How does a small protein grip a surface where greasy and polar groups lie side by side? The target, an EssD-like domain-containing type VII secretion system protein from an unclassified Flavobacterium, offers strands and loops that mix hydrocarbon and aromatic side chains with amides and charges. A partner must cover the former without stranding the latter away from water.

Target sequence: MKKIFYFLFFLISVAMNAQNEPYDFSDLDTREKVISKAKTSSALQRNLLISEEFNGKDEFMNIVYITKEAAEKKLKIEERIIESLNQGKELSIQINPIYKGKSFVPEKIIIQISGDENFTEEILVW

Starting binder, a miniprotein of 83 residues: DDGERVLVLMGIDRDDGEGQAAVSTNGGDLPDVVERAASAFEDVEDVDEIEVAVYSDDLDDDEAEELAEEIVELVREEILRRR

Folding the sequences together gives this model.
């Protein structure tokens, strides 16, 4: 009974640590490495920096590779912005990927909104 | 403002042509777009690596390309002016 309890507690701790382990994309220093990683792993996915809802095109300048978690947060922020635009608000929107080292995966994406609403969102990728 | 959703994509061309972007939509005027982009890219080493694309419901491809060329030139000038 006591040994089984310690074993279960250890497993829970390991699982929690694995879920919190940070990504490291520093070795993905070419576009082809990032594309290959996205094809072979669920760690990265292709994303349009300016989504189609904002008339973004599928072209090299508009493509980033980010985590699923970052893509989900980006989508929620974009839905908020779209709702405000549909209410007739006038907004200036700026979206900037920020890179670190030689990696082709952004460290973060910064979304800045000004005009009838004013806020800044930071989306951490890695 | 259906016809004023102009998005400006700005980026730094890395070796494989991937960009980094800054975007402005309706309600922003050109000086505001330039100021914001210059602040976002103020630490860029080579301003010639900055690229701009304009996405708009109101502009045809030629008009969007002409606007992109104007914006990138203004952003490069502003960054250099601040240095």
């Amino acid at each position: 009974m006591k040994k089984i309890f310690y074993f279960l507690f250890f497993l829970i701790s390991v699982a929690m640590n694995a879920q919190n382990e940070p990504y490291d994309f520093s070795d993905l220093d070419t576009r082809e490495k990032v594309i290959s990683k996205a094809k072979t792993s669920s760690a990265l996915q292709r994303n349009l920096l300016i989504s189609e809802e904002f008339n973004g095109k599928d072209e090299f300048m508009n493509i980033v590779y980010i985590t699923k978690e970052a893509a989900e947060k980006k989508l929620k922020i974009e839905e908020r912005i779209i709702e405000s635009l549909n209410q007739g608000k006038e907004l200036s929107i700026q979206i900037n990927p920020i890179y670190k080292g030689k990696s082709f995966v952004p460290e973060k994406i910064i979304i800045q909104i000004s005009g009838d609403e004013n806020f800044t969102e930071e989306i951490l990728v890695w | 403002d259906d016809g004023e959703r102009v998005l400006v994509l700005m980026g730094i061309d890395r070796d494989d042509g991937e960009g980094q972007a800054a975007v402005s939509t309706n309600g922003g005027d050109l000086p505001d777009v330039v100021e914001r982009a210059a602040s976002a890219f103020e630490d860029v080493e080579d301003v010639d690596e900055i690229e701009v694309a304009v996405y708009s419901d109101d502009l045809d491809d030629d008009e969007a390309e002409e606007l992109a060329e104007e914006i990138v030139e203004l952003v490069r000038e502003e960054i250099l002016r601040r240095r």

None of these binders has been made or assayed, so every structure and outcome here is computed. Each candidate is built from the running best and compared with it.

Is predicted binding worse or better with aspartate 13 to arginine and glutamine 20 to arginine? Binder Asp13, on the first strand, has no steady contact; Gln20, on the second, rests against target Tyr99.

Result: Far better. The pose shifts, and Arg20 keeps target Tyr99 while adding Phe104 and a hydrogen bond to the Ser103 backbone. Arg13 meets target Phe60, though near the like charge of Arg31. Long side chains plausibly suit these aromatic rings, but the credit cannot be divided. Both edits enter the running best.

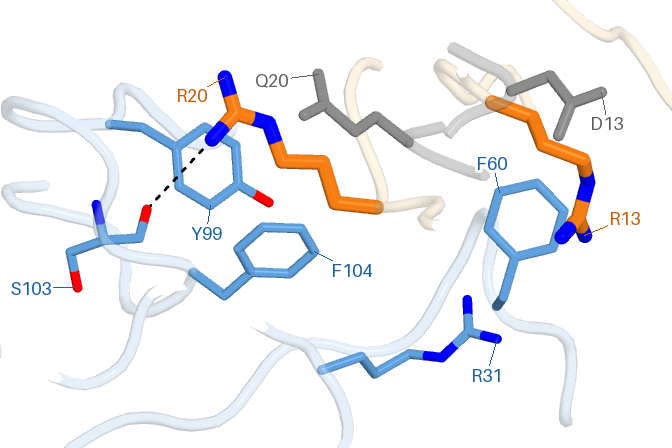
Glutamine 20 and aspartate 13 to arginine near target Arg31, Phe60, Tyr99, Ser103 and Phe104, with old side chains gray, new ones orange and target residues blue. Dashes in these pictures mark polar contacts in a single prediction; a bond that most other predictions lack is treated as absent in the text.

Is modelled binding preserved with glycine 11 to tyrosine and alanine 53 to glutamate? Binder Gly11 grazes target Phe60 and Met61, and Ala53, on the third strand, lies against Met61.

Result: No, it falls sharply. Tyr11 reaches target Met61, but Glu53 sits near the negative Glu59 and the pose moves. Repulsion or crowding could be responsible. The running best stands.

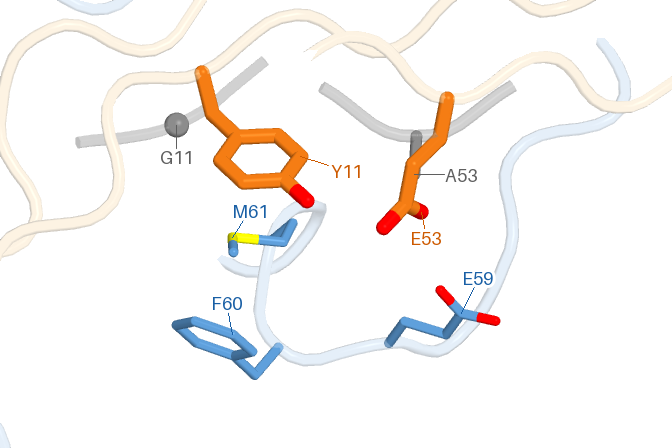
Glycine 11 to tyrosine and alanine 53 to glutamate, with target Glu59, Phe60 and Met61.

Imagine changing methionine 10 to tryptophan, glutamate 18 to alanine and alanine 21 to phenylalanine. Binder Met10 brushes target Met61; Glu18 touches Thr30 and Phe104 and bonds to the Arg31 backbone; Ala21, on the second strand, contacts Met61 and Asn62 and makes a backbone hydrogen bond to Tyr99. How would affinity compare?

Result: Predicted affinity is much lower. Trp10 finds no steady partner, Ala18 loses its bond, and Phe21 meets target Leu49, Met61 and Pro97 without the Tyr99 bond. The shifted pose suggests that the ring does not fit. No edit is kept.

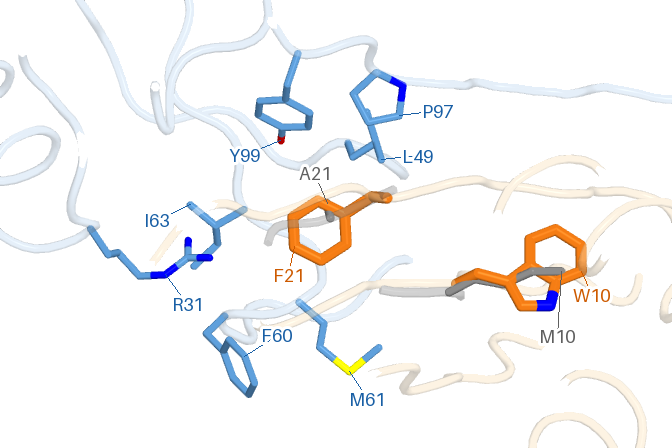
Alanine 21 to phenylalanine and methionine 10 to tryptophan, with target residues including Leu49, Met61, Pro97 and Tyr99.

Are serine 24 to tyrosine, glycine 27 to leucine and alanine 53 to glutamate likely to be harmful? Binder Ser24, on the second strand, nestles against target Leu49 and Ile50, bonds to Asn62 and the Met61 backbone, and pairs backbones with Ile95. Gly27, in a loop, skims target Ser92, and Ala53 touches Met61.

Result: Yes, the predicted harm is severe. No reliable pose emerges, so contacts cannot explain it, though a ring in serine's enclosed spot is suspect. All are dropped.

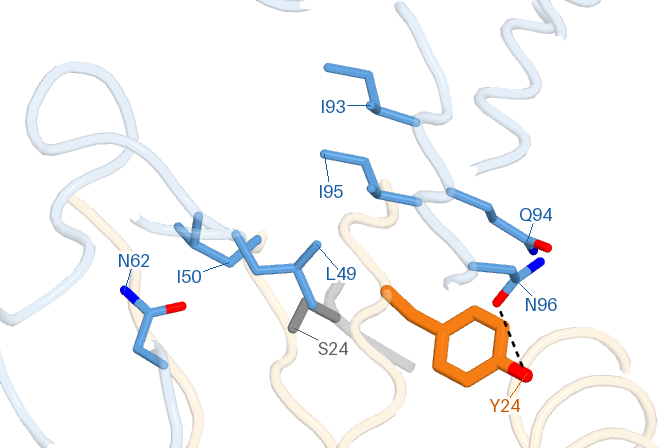
Serine 24 to tyrosine, with target residues including Leu49, Ile50, Asn62 and Ile95.

Do alanine 22 to leucine, alanine 37 to serine and alanine 53 to aspartate damage binding? Binder Ala22 lightly touches target Met61 and Ile95 through Pro97; Ala37, on the first helix, grazes Gln94; Ala53 meets Met61.

Result: They do; computed binding suffers greatly. The pose shifts, Leu22 gains no firm contact and Ser37 has no steady one. Asp53 approaches target Glu59, again suggesting repulsion between acids. The running best is unchanged.

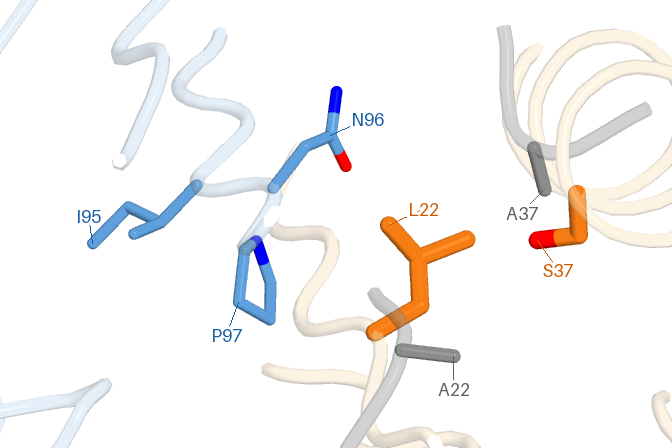
Alanine 22 to leucine and alanine 37 to serine, with target Ile95, Asn96 and Pro97.

How do serine 24 to tyrosine and arginine 36 to glutamine alter recognition? Binder Ser24 lies by target Leu49 and Ile50 and pairs with Ile95, while Arg36, on the first helix, hydrogen-bonds to Gln94 and Ser114.

Result: Predicted recognition worsens markedly. In a displaced pose, Tyr24 only skims target Ile93, and Gln36 holds Gln94 but not Ser114. Losing the backbone pairing, which aligns the two proteins' strands, probably matters. Neither edit is kept.

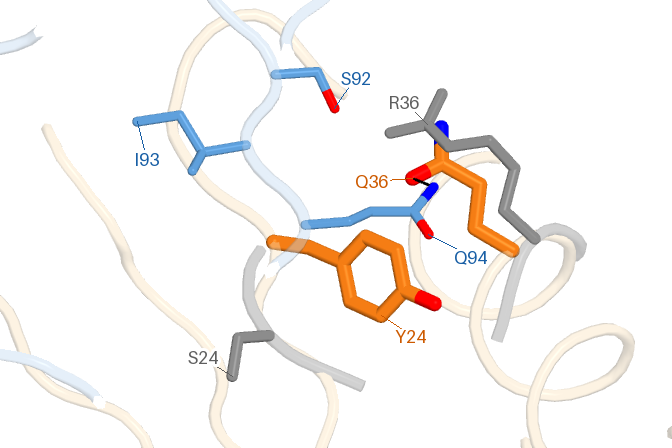
Serine 24 to tyrosine and arginine 36 to glutamine, with target Ser92, Ile93 and Gln94.

Is binding expected to be worse or better with arginine 13 to methionine and asparagine 26 to leucine? Binder Arg13 touches target Phe60 near Arg31. Asn26, on the second strand, contacts target Ile50, bonds to the Phe54 backbone and pairs backbones with Ile93.

Result: Better. Met13 keeps target Phe60 without the like charge, and Leu26 retains the pairing while settling against Phe54 and Ile93. Relieved repulsion and a better hydrophobic match may both contribute. This becomes the running best.

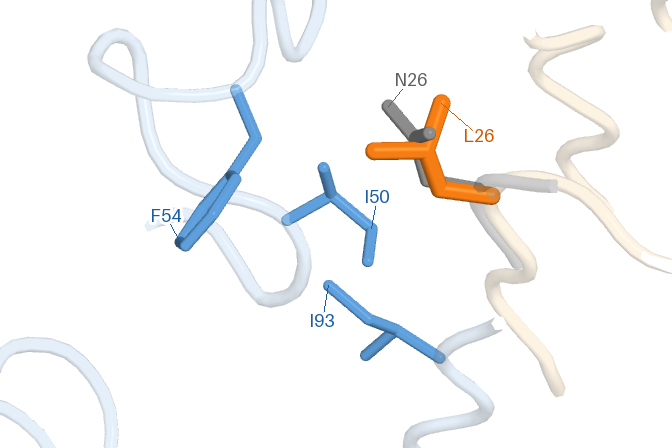
Asparagine 26 to leucine, with target Ile50, Phe54 and Ile93.

Does predicted binding survive glycine 11 to tyrosine with arginine 36 to glutamine? Binder Gly11 is in faint contact with target Phe60 and Met61; Arg36 lies along Gln94 and bonds to Ser114.

Result: No, it is greatly reduced. Tyr11 contacts target Phe60 and Met61 and bonds to Arg31, but binder Met13 loses Phe60 and Ala21 loses Met61. Gln36 bonds only to target Gln94. The ring may gain its contacts at its neighbours' expense. Both edits are discarded.

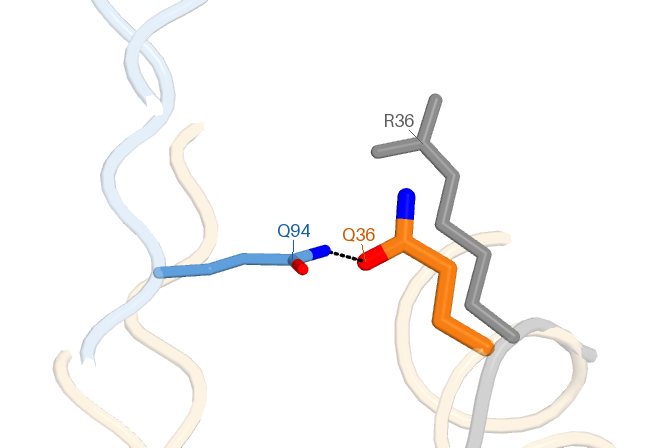
Arginine 36 to glutamine, with target Gln94.

Suppose the only differences are glycine 11 to tyrosine and aspartate 16 to glycine. Binder Gly11 skims target Phe60 and Met61, and Asp16, in a loop, has no steady partner. How would affinity compare?

Result: Modelled affinity is far lower. Tyr11 lands on target Met61, the pose moves, and binder Met13 and Glu18 lose contacts. Gly16 remains uninvolved, which points toward the tyrosine, although a looser loop could also cost something. Neither edit stays.

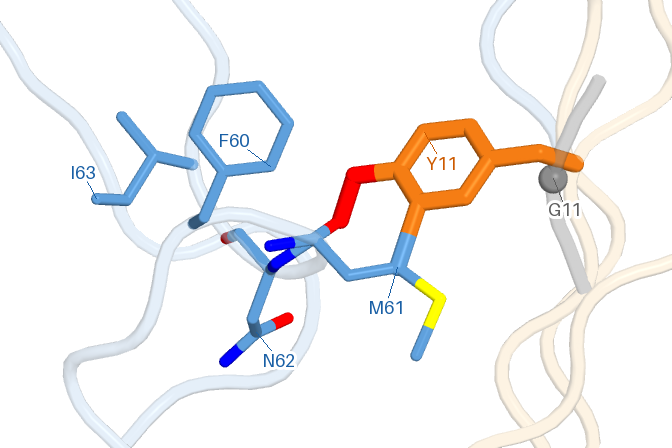
Glycine 11 to tyrosine, with target Phe60, Met61, Asn62 and Ile63.

Should we expect harm from methionine 10 to leucine and arginine 36 to glutamine? Binder Met10 just brushes target Met61, while Arg36 engages Gln94 and Ser114.

Result: Yes, considerable harm is predicted. Leu10 remains marginal, and Gln36 scarcely reaches target Gln94 in a shifted pose. The shorter, neutral side chain apparently cannot span both partners, though the leucine may share the blame. The running best holds.

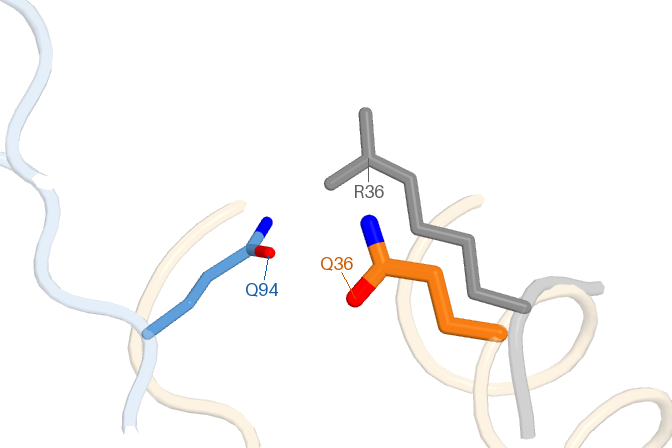
Arginine 36 to glutamine beside target Gln94.

Consider alanine 21 to methionine with tyrosine 55 to isoleucine. Binder Ala21 sits against target Met61 and Asn62; Tyr55, on the third strand, touches Lys57 and bonds to Glu59. Is binding damaged?

Result: It is, badly, in the prediction. With no dependable pose, the cause is open: methionine may be too long, and isoleucine lacks tyrosine's hydrogen-bonding hydroxyl. Both are set aside.

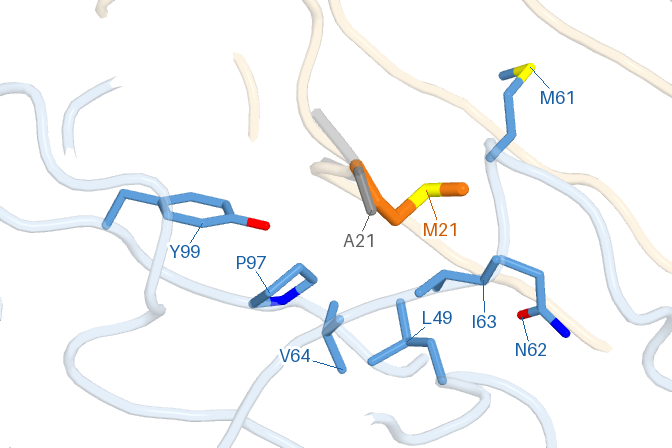
Alanine 21 to methionine, with target residues including Met61, Asn62 and Tyr99.

What happens to recognition with glycine 11 to tyrosine, alanine 21 to methionine and arginine 36 to glutamine? Binder Gly11 and Ala21 both border target Met61, and Arg36 bridges Gln94 and Ser114.

Result: Computed recognition deteriorates sharply, and the binder has no trustworthy placement. Added bulk around target Met61 is a possible cause, with no contacts to confirm it. Nothing carries forward.

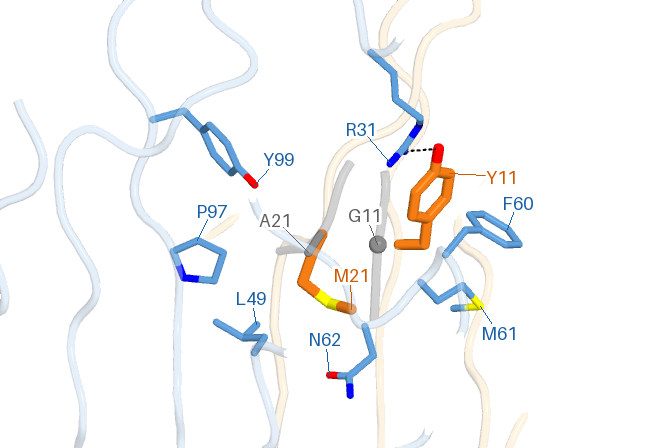
Alanine 21 to methionine and glycine 11 to tyrosine, with target residues including Phe60, Met61 and Asn62.

Is modelled binding worse or better with serine 24 to tyrosine, alanine 64 to leucine and valine 72 to alanine? Binder Ser24 contacts target Leu49, Ile50, Asn62 and Ile95. Ala64 and Val72, on the second helix, make no steady target contact.

Result: Much worse. Tyr24 trades serine's contacts, backbone pairing included, for target Gln94. The helix positions stay off the interface, so tyrosine is the likelier cause, though effects on the fold remain possible. The running best stays.

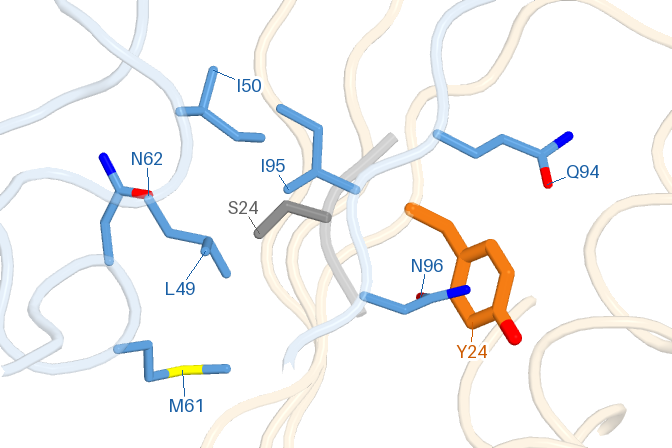
Serine 24 to tyrosine, with target residues including Leu49, Ile50, Gln94 and Ile95.

Is binding preserved with glycine 11 to tyrosine, serine 24 to tyrosine and alanine 53 to glutamate? Binder Gly11 and Ala53 now both graze target Met61, and Ser24 pairs with Ile95.

Result: No, predicted binding drops steeply. No convincing pose is found, so crowding and charge repulsion cannot be told apart. All three are rejected.

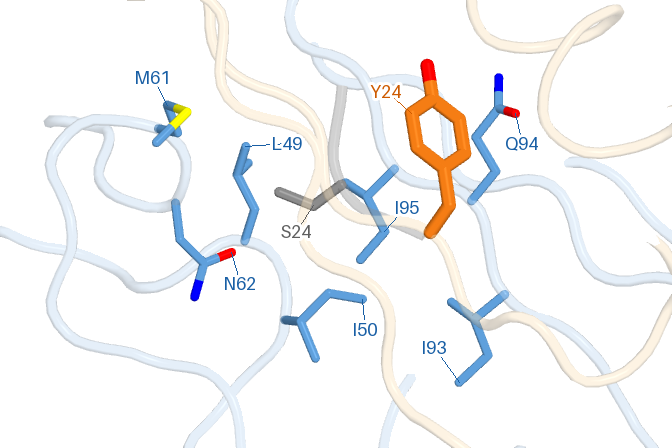
Serine 24 to tyrosine, laid onto the earlier pose near target Leu49, Ile50, Asn62 and Ile95.

Picture a version with alanine 21 to aspartate and alanine 53 to proline. Binder Ala21 touches target Met61 and Asn62 and bonds to Tyr99; Ala53 lightly meets Met61. Where would its affinity fall?

Result: Far below the running best, as modelled. Asp21 only brushes target Tyr99, and Pro53 only Glu59. A carboxylate is costly to bury, and proline lacks the backbone NH that strands use for pairing, so either could be responsible. Neither is retained.

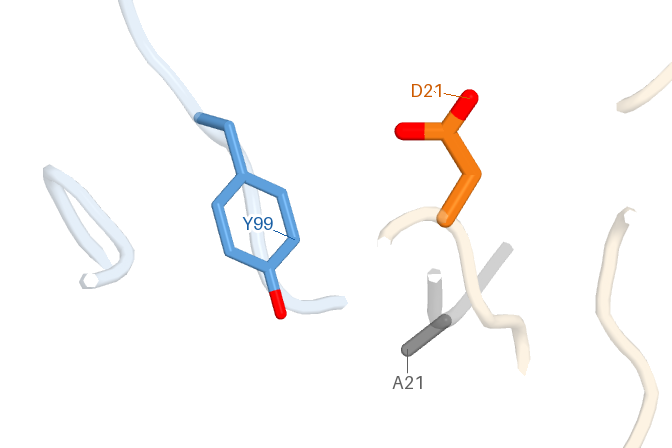
Alanine 21 to aspartate, with target Tyr99.

Are serine 24 to arginine and alanine 40 to tyrosine likely to hurt? Binder Ser24 is tucked against target Leu49 and Ile50 and paired with Ile95, and Ala40, on the first helix, touches Asn96.

Result: Yes, the computed loss is large. Arg24 lies on target Gln94 without the pairing, and Tyr40 merely skims Pro97. Arginine, like tyrosine, seems too big for position 24. The running best remains.

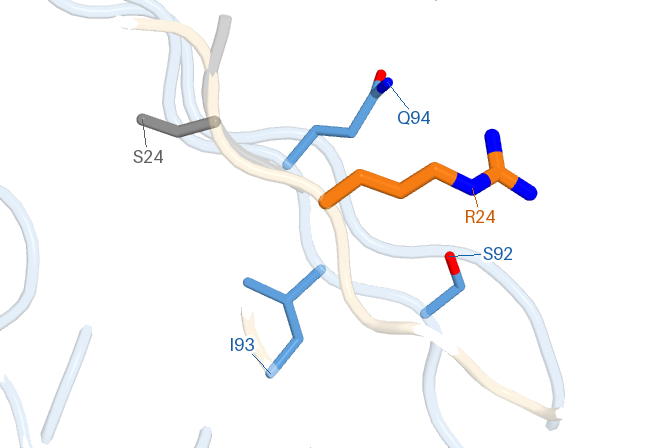
Serine 24 to arginine, with target Ser92, Ile93 and Gln94.

Do leucine 9 to glutamine, glutamate 18 to aspartate and serine 24 to asparagine damage binding? Binder Leu9, on the first strand, touches target Glu59 and Asn62; Glu18 meets Thr30, Phe104 and the Arg31 backbone; Ser24 bonds to Asn62 and pairs with Ile95.

Result: They don't; predicted binding improves. Gln9 contacts target Lys57 and Met61 and hydrogen-bonds to Asn62. Asp18 keeps glutamate's contacts and adds a salt bridge to target Arg31. Asn24 preserves the contacts with target Leu49, Ile50 and Ile95, bonding to the Met61 backbone in place of Asn62. Better-matched polar groups probably help, though no edit is isolated. All three join the running best.

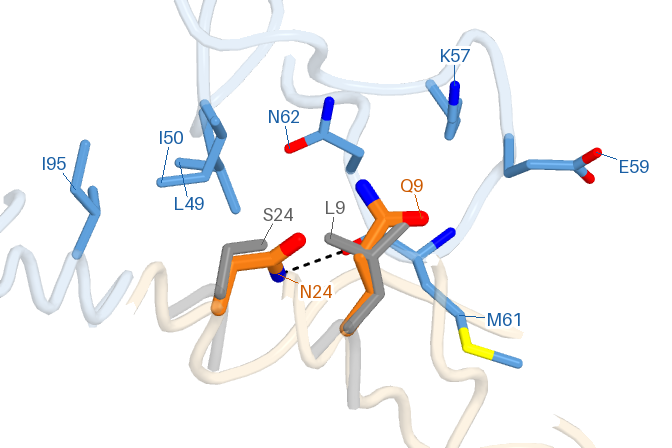
Serine 24 to asparagine and leucine 9 to glutamine, with target residues including Ile50, Lys57, Met61, Asn62 and Ile95.

How is recognition altered by glycine 11 to tyrosine, alanine 21 to methionine and asparagine 24 to tyrosine? Binder Gly11, Ala21 and Asn24 all border target Met61, and Asn24 also pairs with Ile95.

Result: Predicted recognition becomes far worse, with no credible pose to inspect. Enlarging three closely fitted residues plausibly keeps the surfaces apart. The edits are dropped.

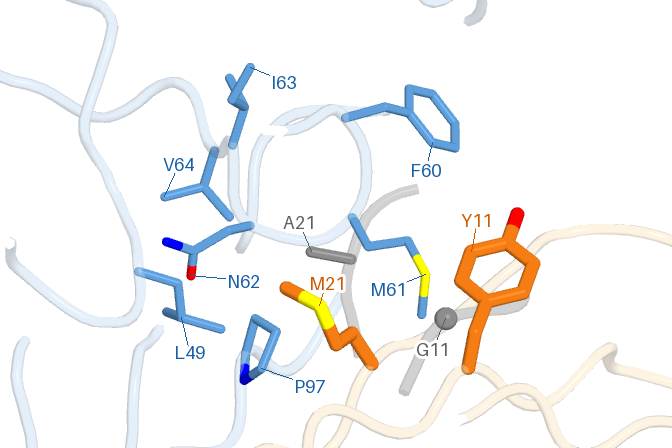
Alanine 21 to methionine and glycine 11 to tyrosine, with target residues including Leu49, Phe60, Met61 and Asn62.

The best design overall carries Gln9, Met13, Asp18, Arg20, Asn24 and Leu26. It is predicted to bind far better than the start, with a confidently modelled interface.

Final sequence: DDGERVLVQMGIMRDDGDGRAAVNTLGGDLPDVVERAASAFEDVEDVDEIEVAVYSDDLDDDEAEELAEEIVELVREEILRRR

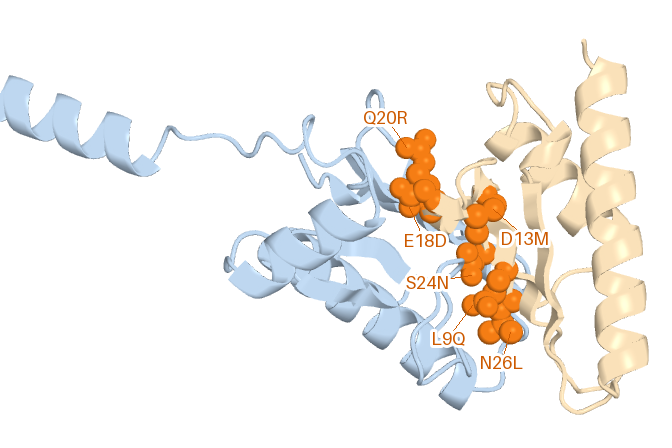
The whole final complex, with the target pale blue, the binder pale orange and side chains that differ from the start as orange spheres.

What, then, does this target want? Edits always came in groups, so preferences at single positions are inferences. The predictions favor a binder whose second strand pairs with the backbone of target Ile93 and Ile95, with a compact polar residue at binder position 24, alanine at 21 and leucine at 26 against target Phe54 and Ile93.

Around that strand, they favor Arg20 against target Tyr99 and Phe104, a neutral Met13 on Phe60, Asp18 opposite Arg31, Gln9 bonding to Asn62, and Arg36 reaching both Gln94 and Ser114. They disfavor bulk at binder positions 11, 21 and 24, an acid at 21, acids or proline at 53 near target Glu59, and shortening Arg36 to glutamine. Where the backbones come close, the modelled interface does best with side chains small enough to leave their hydrogen bonds intact.